# Shaping a nanobody against cellular retinoic acid-binding protein 1

The target was cellular retinoic acid-binding protein 1 from Parachela, with this sequence: MADITGTYKLTSSEHFDDYLKAVGVNFILRKLATTVESATVEITKNGEEYTIKTTTAVKSAEIKFKLGEPFTEHTMDGRDVETTFTLEGNLLKQVQHDIKGGFDSFSDREFNGDELITTMRCKDAVAVRKYKKE

The starting binder was a nanobody of 118 residues: QVQLVESGGGLVQAGGSLRLSCAASGSISSFDAVGWYRQAPGKERELVAAIIRLEGRTYYADSVKGRFTISRDNAKNTVYLQMNSLKPEDTAVYYCAAANYDDVESYWGQGTQVTVSS

Backbone model:
Amino acid sequence: MADITGTYKLTSSEHFDDYLKAVGVNFILRKLATTVESATVEITKNGEEYTIKTTTAVKSAEIKFKLGEPFTEHTMDGRDVETTFTLEGNLLKQVQHDIKGGFDSFSDREFNGDELITTMRCKDAVAVRKYKKE
Amino acid sequence: QVQLVESGGGLVQAGGSLRLSCAASGSISSFDAVGWYRQAPGKERELVAAIIRLEGRTYYADSVKGRFTISRDNAKNTVYLQMNSLKPEDTAVYYCAAANYDDVESYWGQGTQVTVSS
């Protein structure tokens, strides 16, 4: 399995407003997030446990997980979801099942050397956010 | 519910200054973000400046950086926007705004017109 650990800093973002709207983020925070595009993703591993810490202009969050094991995630956008991560080669896949409202969301993270490409999907929205490893 | 009321808009010559005030009916320090947005004719509403709960950071749109300063007075539940070196391109309705990620609703003021003549 690929070594996905490291610190990654956002370098580009496309259609992120569409994704944030699809998951229910209000206009004020959507425009702040898309105008002040700043995000750092830190991934660490201890044994079988991964930690992803995400820091944006507005919010910081940390999740811990083991591959293939469902857990309850409180998302940065304010949802409570059941989340499963799987790692297929260099592709970290995240599936989120909304406990309350019944819509799903997905994030696929492709790790290519110093580049991380995250594709975020919800309903008809597809956002692509690219990061550079520090 | 928090109500937001703007004041301080008006007509000003290019190069001039205005100070906008936003009085809140309740505590503004509990919001994830408070700030100012603007909408020019024919354009979408855009961020001007914001104060973020996370570490008390301030952010500015590139177009206003160095000219505008956002501040707040928590004792008065008021947010300010000091606008210096105004340009005709700054002409817009300016809105005070506050939000939390956990809330679907946005809190907006009614807007105050700023017109910068050349």
């Amino acid at each position: 399995m690929a070594d996905i650990t490291g610190t990654y800093k956002l370098t580009s973002s496309e259609h992120f407003d569409d994704y944030l709207k699809a998951v229910g983020v209000n206009f004020i925070l959507r425009k702040l997030a898309t105008t002040v595009e700043s995000a750092t993703v830190e991934i660490t591993k201890n044994g079988e446990e991964y930690t992803i810490k995400t820091t944006t202009a507005v919010k910081s969050a940390e999740i811990k997980f083991k591959l293939g094991e469902p857990f309850t995630e409180h998302t940065m956008d304010g949802r409570d979801v059941e989340t499963t991560f799987t790692l297929e080669g260099n592709l970290l896949k995240q599936v989120q099942h909304d406990i309350k409202g019944g819509f799903d969301s997905f994030s696929d993270r492709e790790f290519n050397g110093d580049e991380l490409i995250t594709t975020m999907r919800c309903k008809d929205a597809v956002a692509v956010r690219k990061y550079k490893k520090e | 519910q928090v109500q937001l009321v703007e004041s301080g808009g008006g007509l000003v010559q290019a190069g001039g200054s205005l100070r906008l005030s936003c009085a809140a009916s309740g505590s503004i320090s509990s919001f994830d973000a408070v700030g100012w947005y603007r909408q020019a004719p024919g354009k979408e509403r855009e961020l001007v400046a914001a104060i973020i709960r996370l570490e008390g950071r301030t952010y500015y749109a590139d177009s206003v950086k160095g000219r505008f300063t956002i501040s707040r007075d928590n004792a008065k539940n008021t947010v300010y926007l000091q606008m210096n070196s105004l340009k005709p391109e700054d002409t817009a309705v300016y809105y005070c705004a506050a939000a939390n990620y956990d809330d679907v609703e946005s809190y907006w003021g009614q807007g105050t017109q700023v017109t910068v003549s050349s």

The site centred on a helical stretch of the target carrying the hydrophobic residues F27, I28, L29 and L32. Around it lay loop residues including V25, N26, V58 and D77, and a strand bearing K59 and S60. Numbering runs sequentially along each chain and follows no antibody scheme.

The starting nanobody met this site with its framework and two of its binding loops, CDR2 and CDR3. Each candidate was made from the best design so far, called the reference, and compared with it. All structures and binding outcomes here came from computation, not from experiment.

## CDR3 and its neighbours

The first candidate changed Y to V at position 101, in CDR3. What this edit did, basically, was boost predicted binding. The tyrosine had rested against target V25, L29, V58, K59 and D77, while valine kept only L29, K59 and D77. Lost contacts do not explain a gain, though the tyrosine may have fitted awkwardly here. The V101 design became the reference.

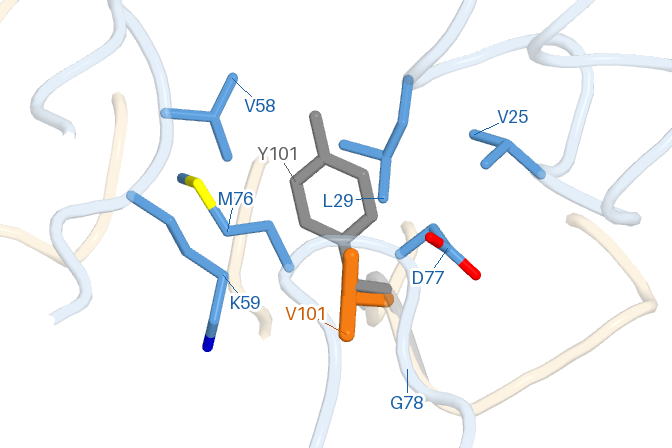
Y to V at position 101, with the old side chain in gray, the new one in orange, and target residues including V25, L29, K59 and D77 in blue. Each close-up shows one of several predicted models, with close polar atoms joined by dashes; the description keeps to bonds found in a majority of the models.

Next came S to I at position 106, further along CDR3. Per the model, binding moved sharply downward relative to the reference. Serine had sat against target I28, but with isoleucine the binder could not be placed reliably on the target. A hydrophobic partner for I28 sounds attractive, yet there may have been no room for this branched one. S106 stayed.

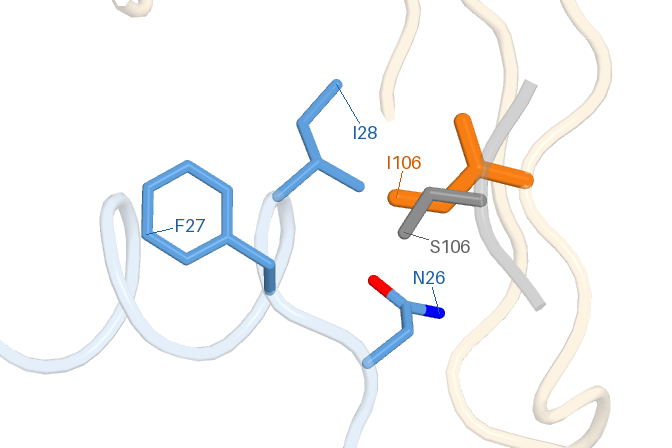
S to I at position 106, beside target N26, F27 and I28.

Another candidate paired D to T at position 32, in CDR1, with A to S at position 50, in CDR2. Together, these changes decreased the binder's predicted affinity. Binder D32 had lacked a steady partner, and threonine only grazed target L29 and V58. Position 50 brushed target L32 both before and after, while binder Y37 gained contact with target K31. A hydroxyl beside a leucine may have been unwelcome, but neither edit was tested alone. Both were dropped.

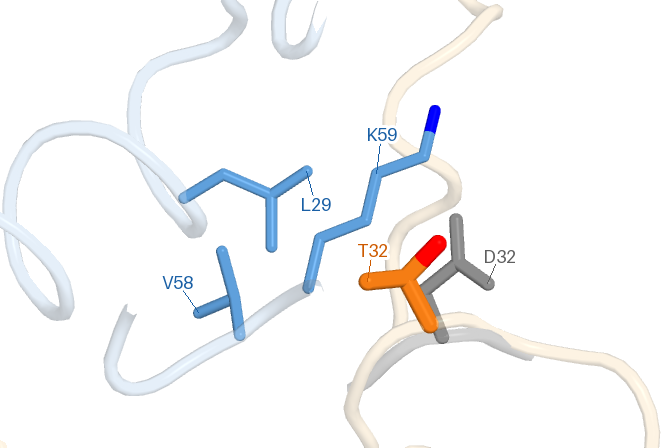
D to T at position 32, with target L29, V58 and K59.

## Around target N26 and I28

Once S to T at position 106 was made, the modelled interaction was severely undermined. Serine's contact with target I28 gave way to a complex with no dependable arrangement. Threonine keeps the hydroxyl and adds just a methyl group, which suggested that branching close to the backbone was a problem. The reference stood.

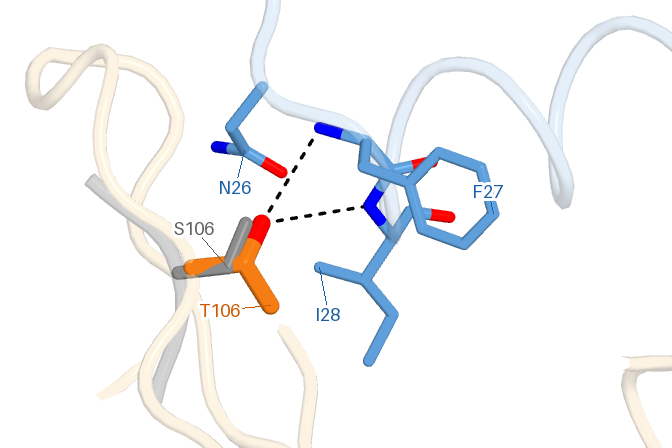
S to T at position 106, near target N26, F27 and I28.

Basically, S to V at position 106 pushed predicted binding far downward. Where serine had leaned on target I28, no trustworthy contacts could be assigned to valine. Like isoleucine and threonine, valine branches at its first side-chain carbon, so the same crowding could have been at work. It was discarded.

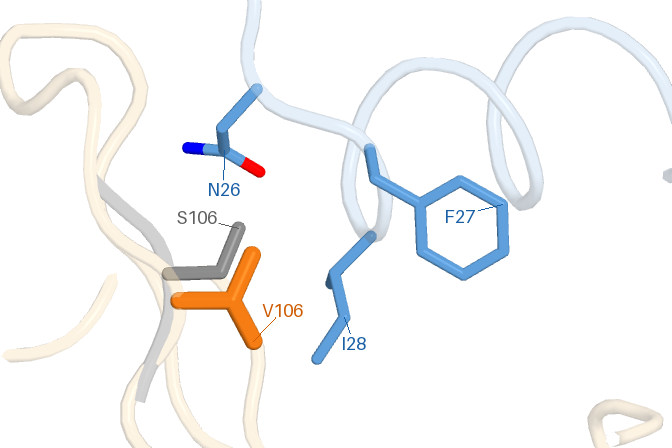
S to V at position 106, alongside target N26, F27 and I28.

Following S to H at position 106, the complex showed roughly unchanged binding in the prediction. Histidine lay against target N26 instead of I28, and binder N100 lost its backbone hydrogen bond to N26. A larger residue could evidently fit, perhaps because histidine is slim near the backbone and could reach a polar neighbour. With no clear gain, the reference kept serine.

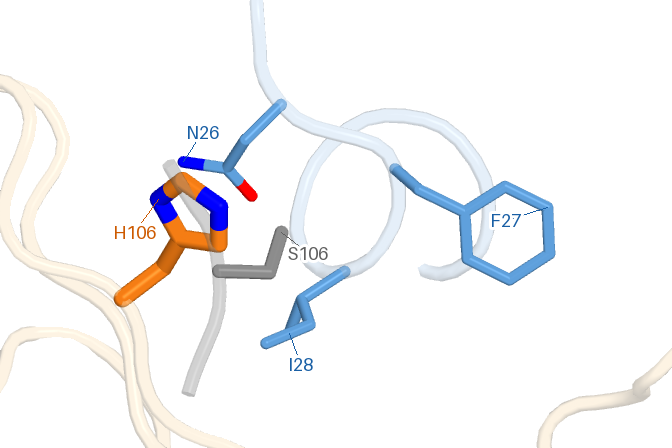
S to H at position 106, with target N26, F27 and I28.

Two CDR3 edits then came together, A to V at position 97 and A to S at position 99. What they did was greatly reduce computed binding. Both alanines had touched target I28, and A99 had also reached L29. After the edits, the binder's placement was uncertain. Extra bulk against the helix was a plausible cause, though either edit could have been responsible. Neither was kept.

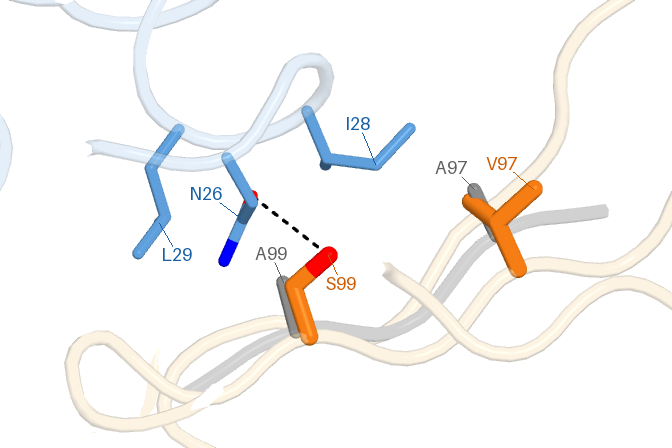
A to V at position 97 and A to S at position 99, facing target N26, I28 and L29.

The next candidate combined Y to W at position 59, in CDR2, with A to L at position 99. Per the model, binding fell far below the reference. Binder Y59 had covered target L32, V36 and A57, and A99 had met I28 and L29, but no reliable bound structure emerged for their replacements. Both edits added bulk, so crowding at either place was possible. The pair was set aside.

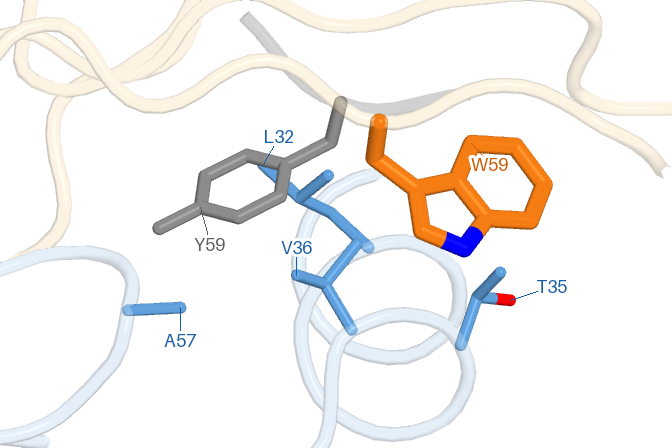
Y to W at position 59, with target L32, T35, V36 and A57.

Within the binder, S to F at position 106 greatly decreased expected affinity. The serine had contacted target I28, whereas the phenylalanine design found no convincing position on the target. Phenylalanine does not branch near the backbone, so branching could not be the whole story. One reading of all the edits here is that the position needed both polarity and an unbranched base, which serine and histidine share. S106 remained.

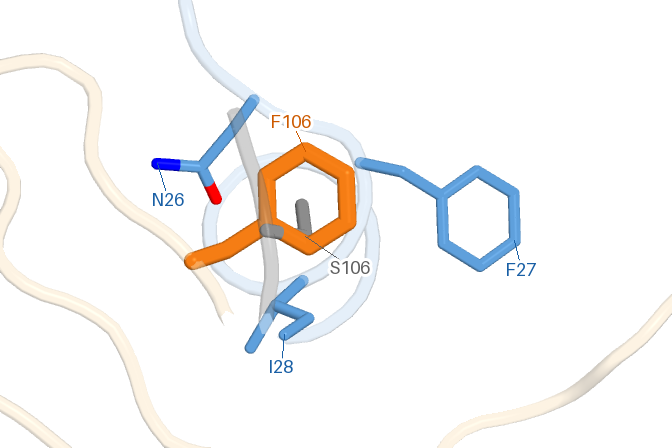
S to F at position 106, laid onto the earlier design's pose, with target N26, F27 and I28.

Once A to D at position 97 and D to H at position 102 were made in CDR3, the predicted interaction stayed about as strong as in the reference. D97 kept the contact with target I28 and added a hydrogen bond to N26. H102 settled against target G78, where the aspartate had only skimmed H74 and G78.

The whole binder also shifted. Its D32 gained a salt bridge with target K59, and its Y37 moved onto target F27, giving up both packing and a hydrogen bond with I28. Binder L47 lost target T35, and binder R45 came close to the like charge of target R30. The gains and losses appeared to cancel, and the reference was retained.

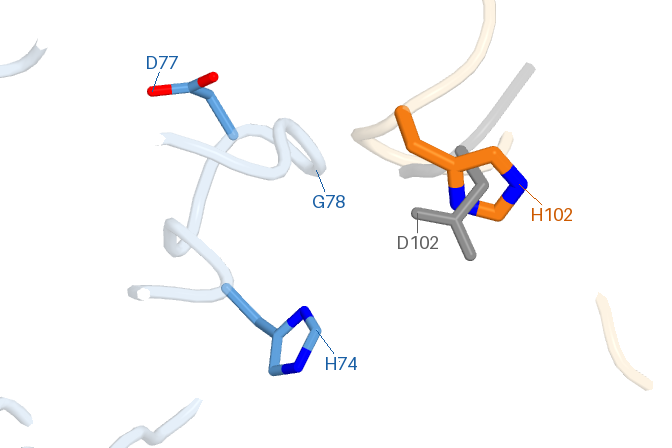
D to H at position 102, near target H74, D77 and G78.

Basically, A to G at position 99 pushed modelled binding upward. Alanine had pressed on target I28 and L29, which glycine hardly reached. Elsewhere, binder Y37 picked up target F27, and binder V101 gained target V25 while losing D77. Removing the methyl group may have let the loop settle more comfortably against the helix, an idea consistent with the candidates that carried serine or leucine here. G99 was carried forward.

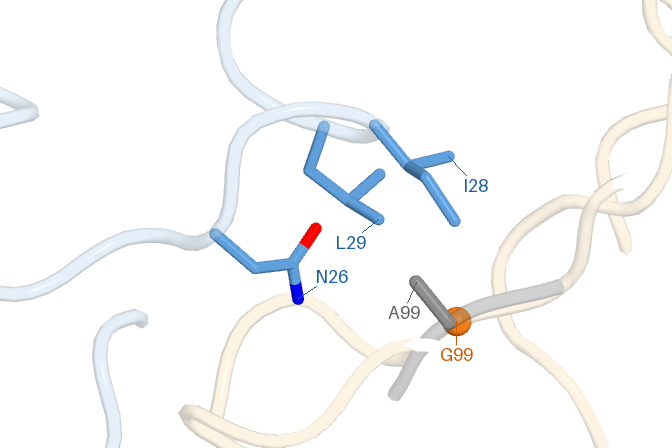
A to G at position 99, opposite target N26, I28 and L29.

## The loops and strands beside the helix

Following V to W at position 101, the complex showed impaired binding in the model. Valine had contacted target V25 and K59 in this reference. Tryptophan added L29 and V58, and binder A50 gained packing against target L32. As with the original tyrosine, broader contact did not help, possibly because the large ring was hard to accommodate. V101 stayed.

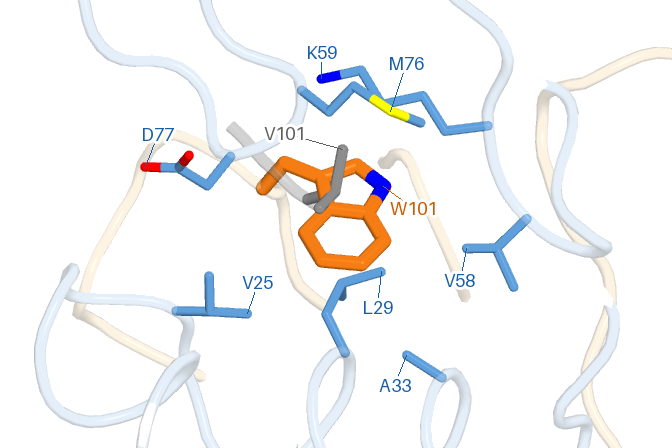
V to W at position 101, among target residues including V25, L29, V58 and K59.

Another candidate joined R to K at position 53, in CDR2, with V to K at position 104, in CDR3. What the pair did was boost predicted binding. Neither residue at position 53 held a lasting contact with the target. At position 104, valine had only brushed target G24 and N26, whereas lysine lay against G24. Lysine's long, flexible chain may have suited this edge of the site, but the effects of the two edits could not be separated. Both entered the reference.

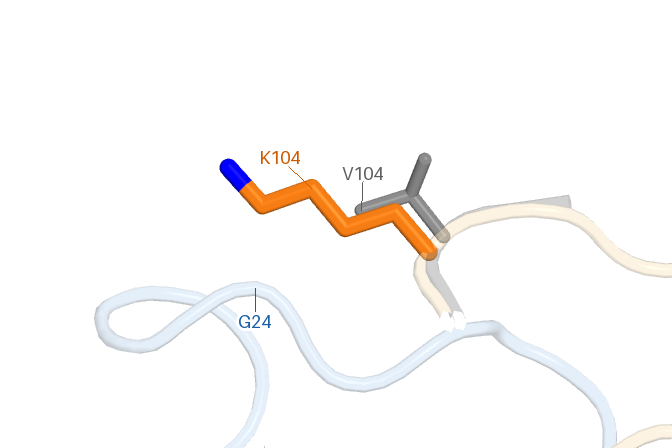
V to K at position 104, next to target G24.

V to W at position 101 was then tried on this new reference. Per the model, binding moved downward. Tryptophan kept valine's contacts with target V25, L29 and K59 and added V58, while binder Y59 gained a hydrogen bond to the backbone of target A57. These contacts did not account for the loss, but seeing it in two backgrounds pointed to tryptophan itself as a poor fit. The edit was dropped.

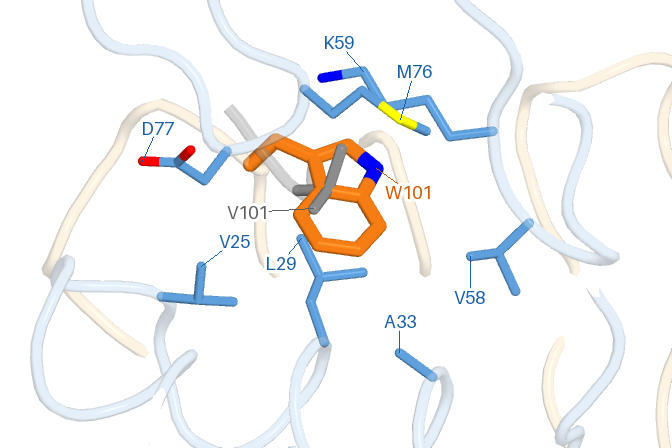
V to W at position 101, with target residues including V25, L29, V58, K59 and M76.

Within CDR2, Y to Q at position 59 decreased the binder's computed affinity. Both side chains touched target V36, but framework residue Y37 lost its contact with target F27. A flat aromatic ring probably covered this hydrophobic patch better than a flexible, polar amide did. The reference kept Y59.

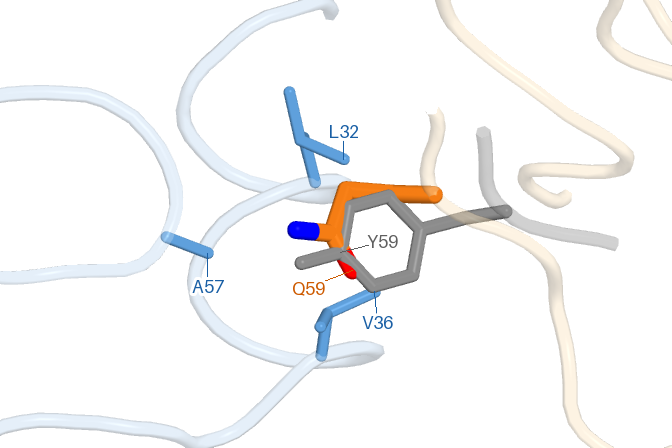
Y to Q at position 59, beside target L32, V36 and A57.

Once L to Q at position 54 and V to F at position 101 were made, the predicted interaction was strengthened. In CDR2, glutamine preserved leucine's packing against target V58 and K59. It also formed hydrogen bonds to the backbone of target T56 and S60, and to the S60 side chain, which leucine's side chain cannot do.

In CDR3, phenylalanine kept valine's contacts with target V25, L29 and K59 and extended to L20, V58, M76 and D77. Lacking tyrosine's hydroxyl and tryptophan's width, it may have reached further into this largely hydrophobic pocket. Meanwhile, binder R45 lost target F27, and binder L47 lost target T35. Either edit or both could have produced the gain, and both were kept.

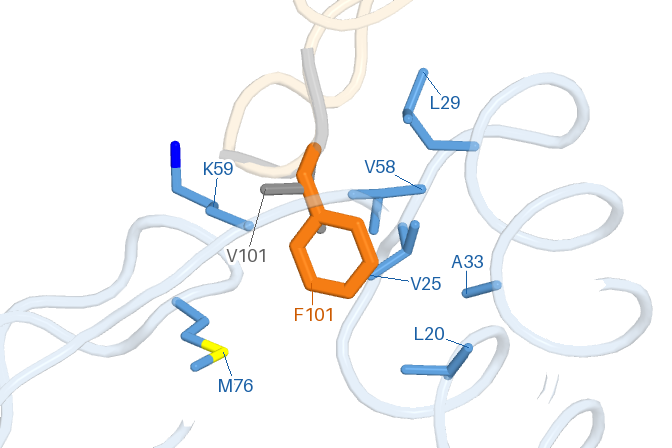
V to F at position 101, surrounded by target residues including L20, V25, L29, V58 and M76.

## The whole interface

That candidate was the best design overall, with far better predicted binding than the start. It carried K53, Q54, G99, F101 and K104.

Its sequence was: QVQLVESGGGLVQAGGSLRLSCAASGSISSFDAVGWYRQAPGKERELVAAIIKQEGRTYYADSVKGRFTISRDNAKNTVYLQMNSLKPEDTAVYYCAAGNFDDKESYWGQGTQVTVSS

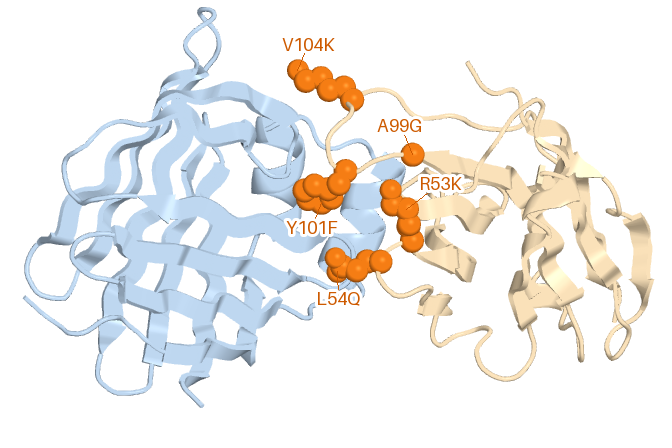
The final complex, with the target in pale blue, the binder in pale orange, and the side chains that differ from the start as orange spheres.

The predictions favored a binder that covered the target's hydrophobic helix with aromatic and aliphatic side chains. Binder Y37 and W108 held target F27 and I28, while binder L47, A50, I52 and Y59 gathered around target L32. Polar contacts framed that core: binder D32 and D102 formed salt bridges with target K59, and binder N100 and D103 made backbone hydrogen bonds to target N26.

Where CDR3 passed target I28, the predictions favored small residues: alanine at 97, glycine at 99 and serine at 106. Beside the helix, they favored phenylalanine at 101 together with a hydrogen-bonding glutamine at 54, and lysine at 104 together with lysine at 53. Each of those pairs was supported only as a pair.

The predictions argued against isoleucine, threonine, valine or phenylalanine at 106, tryptophan or tyrosine at 101, and glutamine at 59. Anything larger than alanine at 99 also looked risky, although such edits were only tried alongside others. Against this target, predicted binding seemed to depend more on how well a side chain fitted than on how much surface it touched.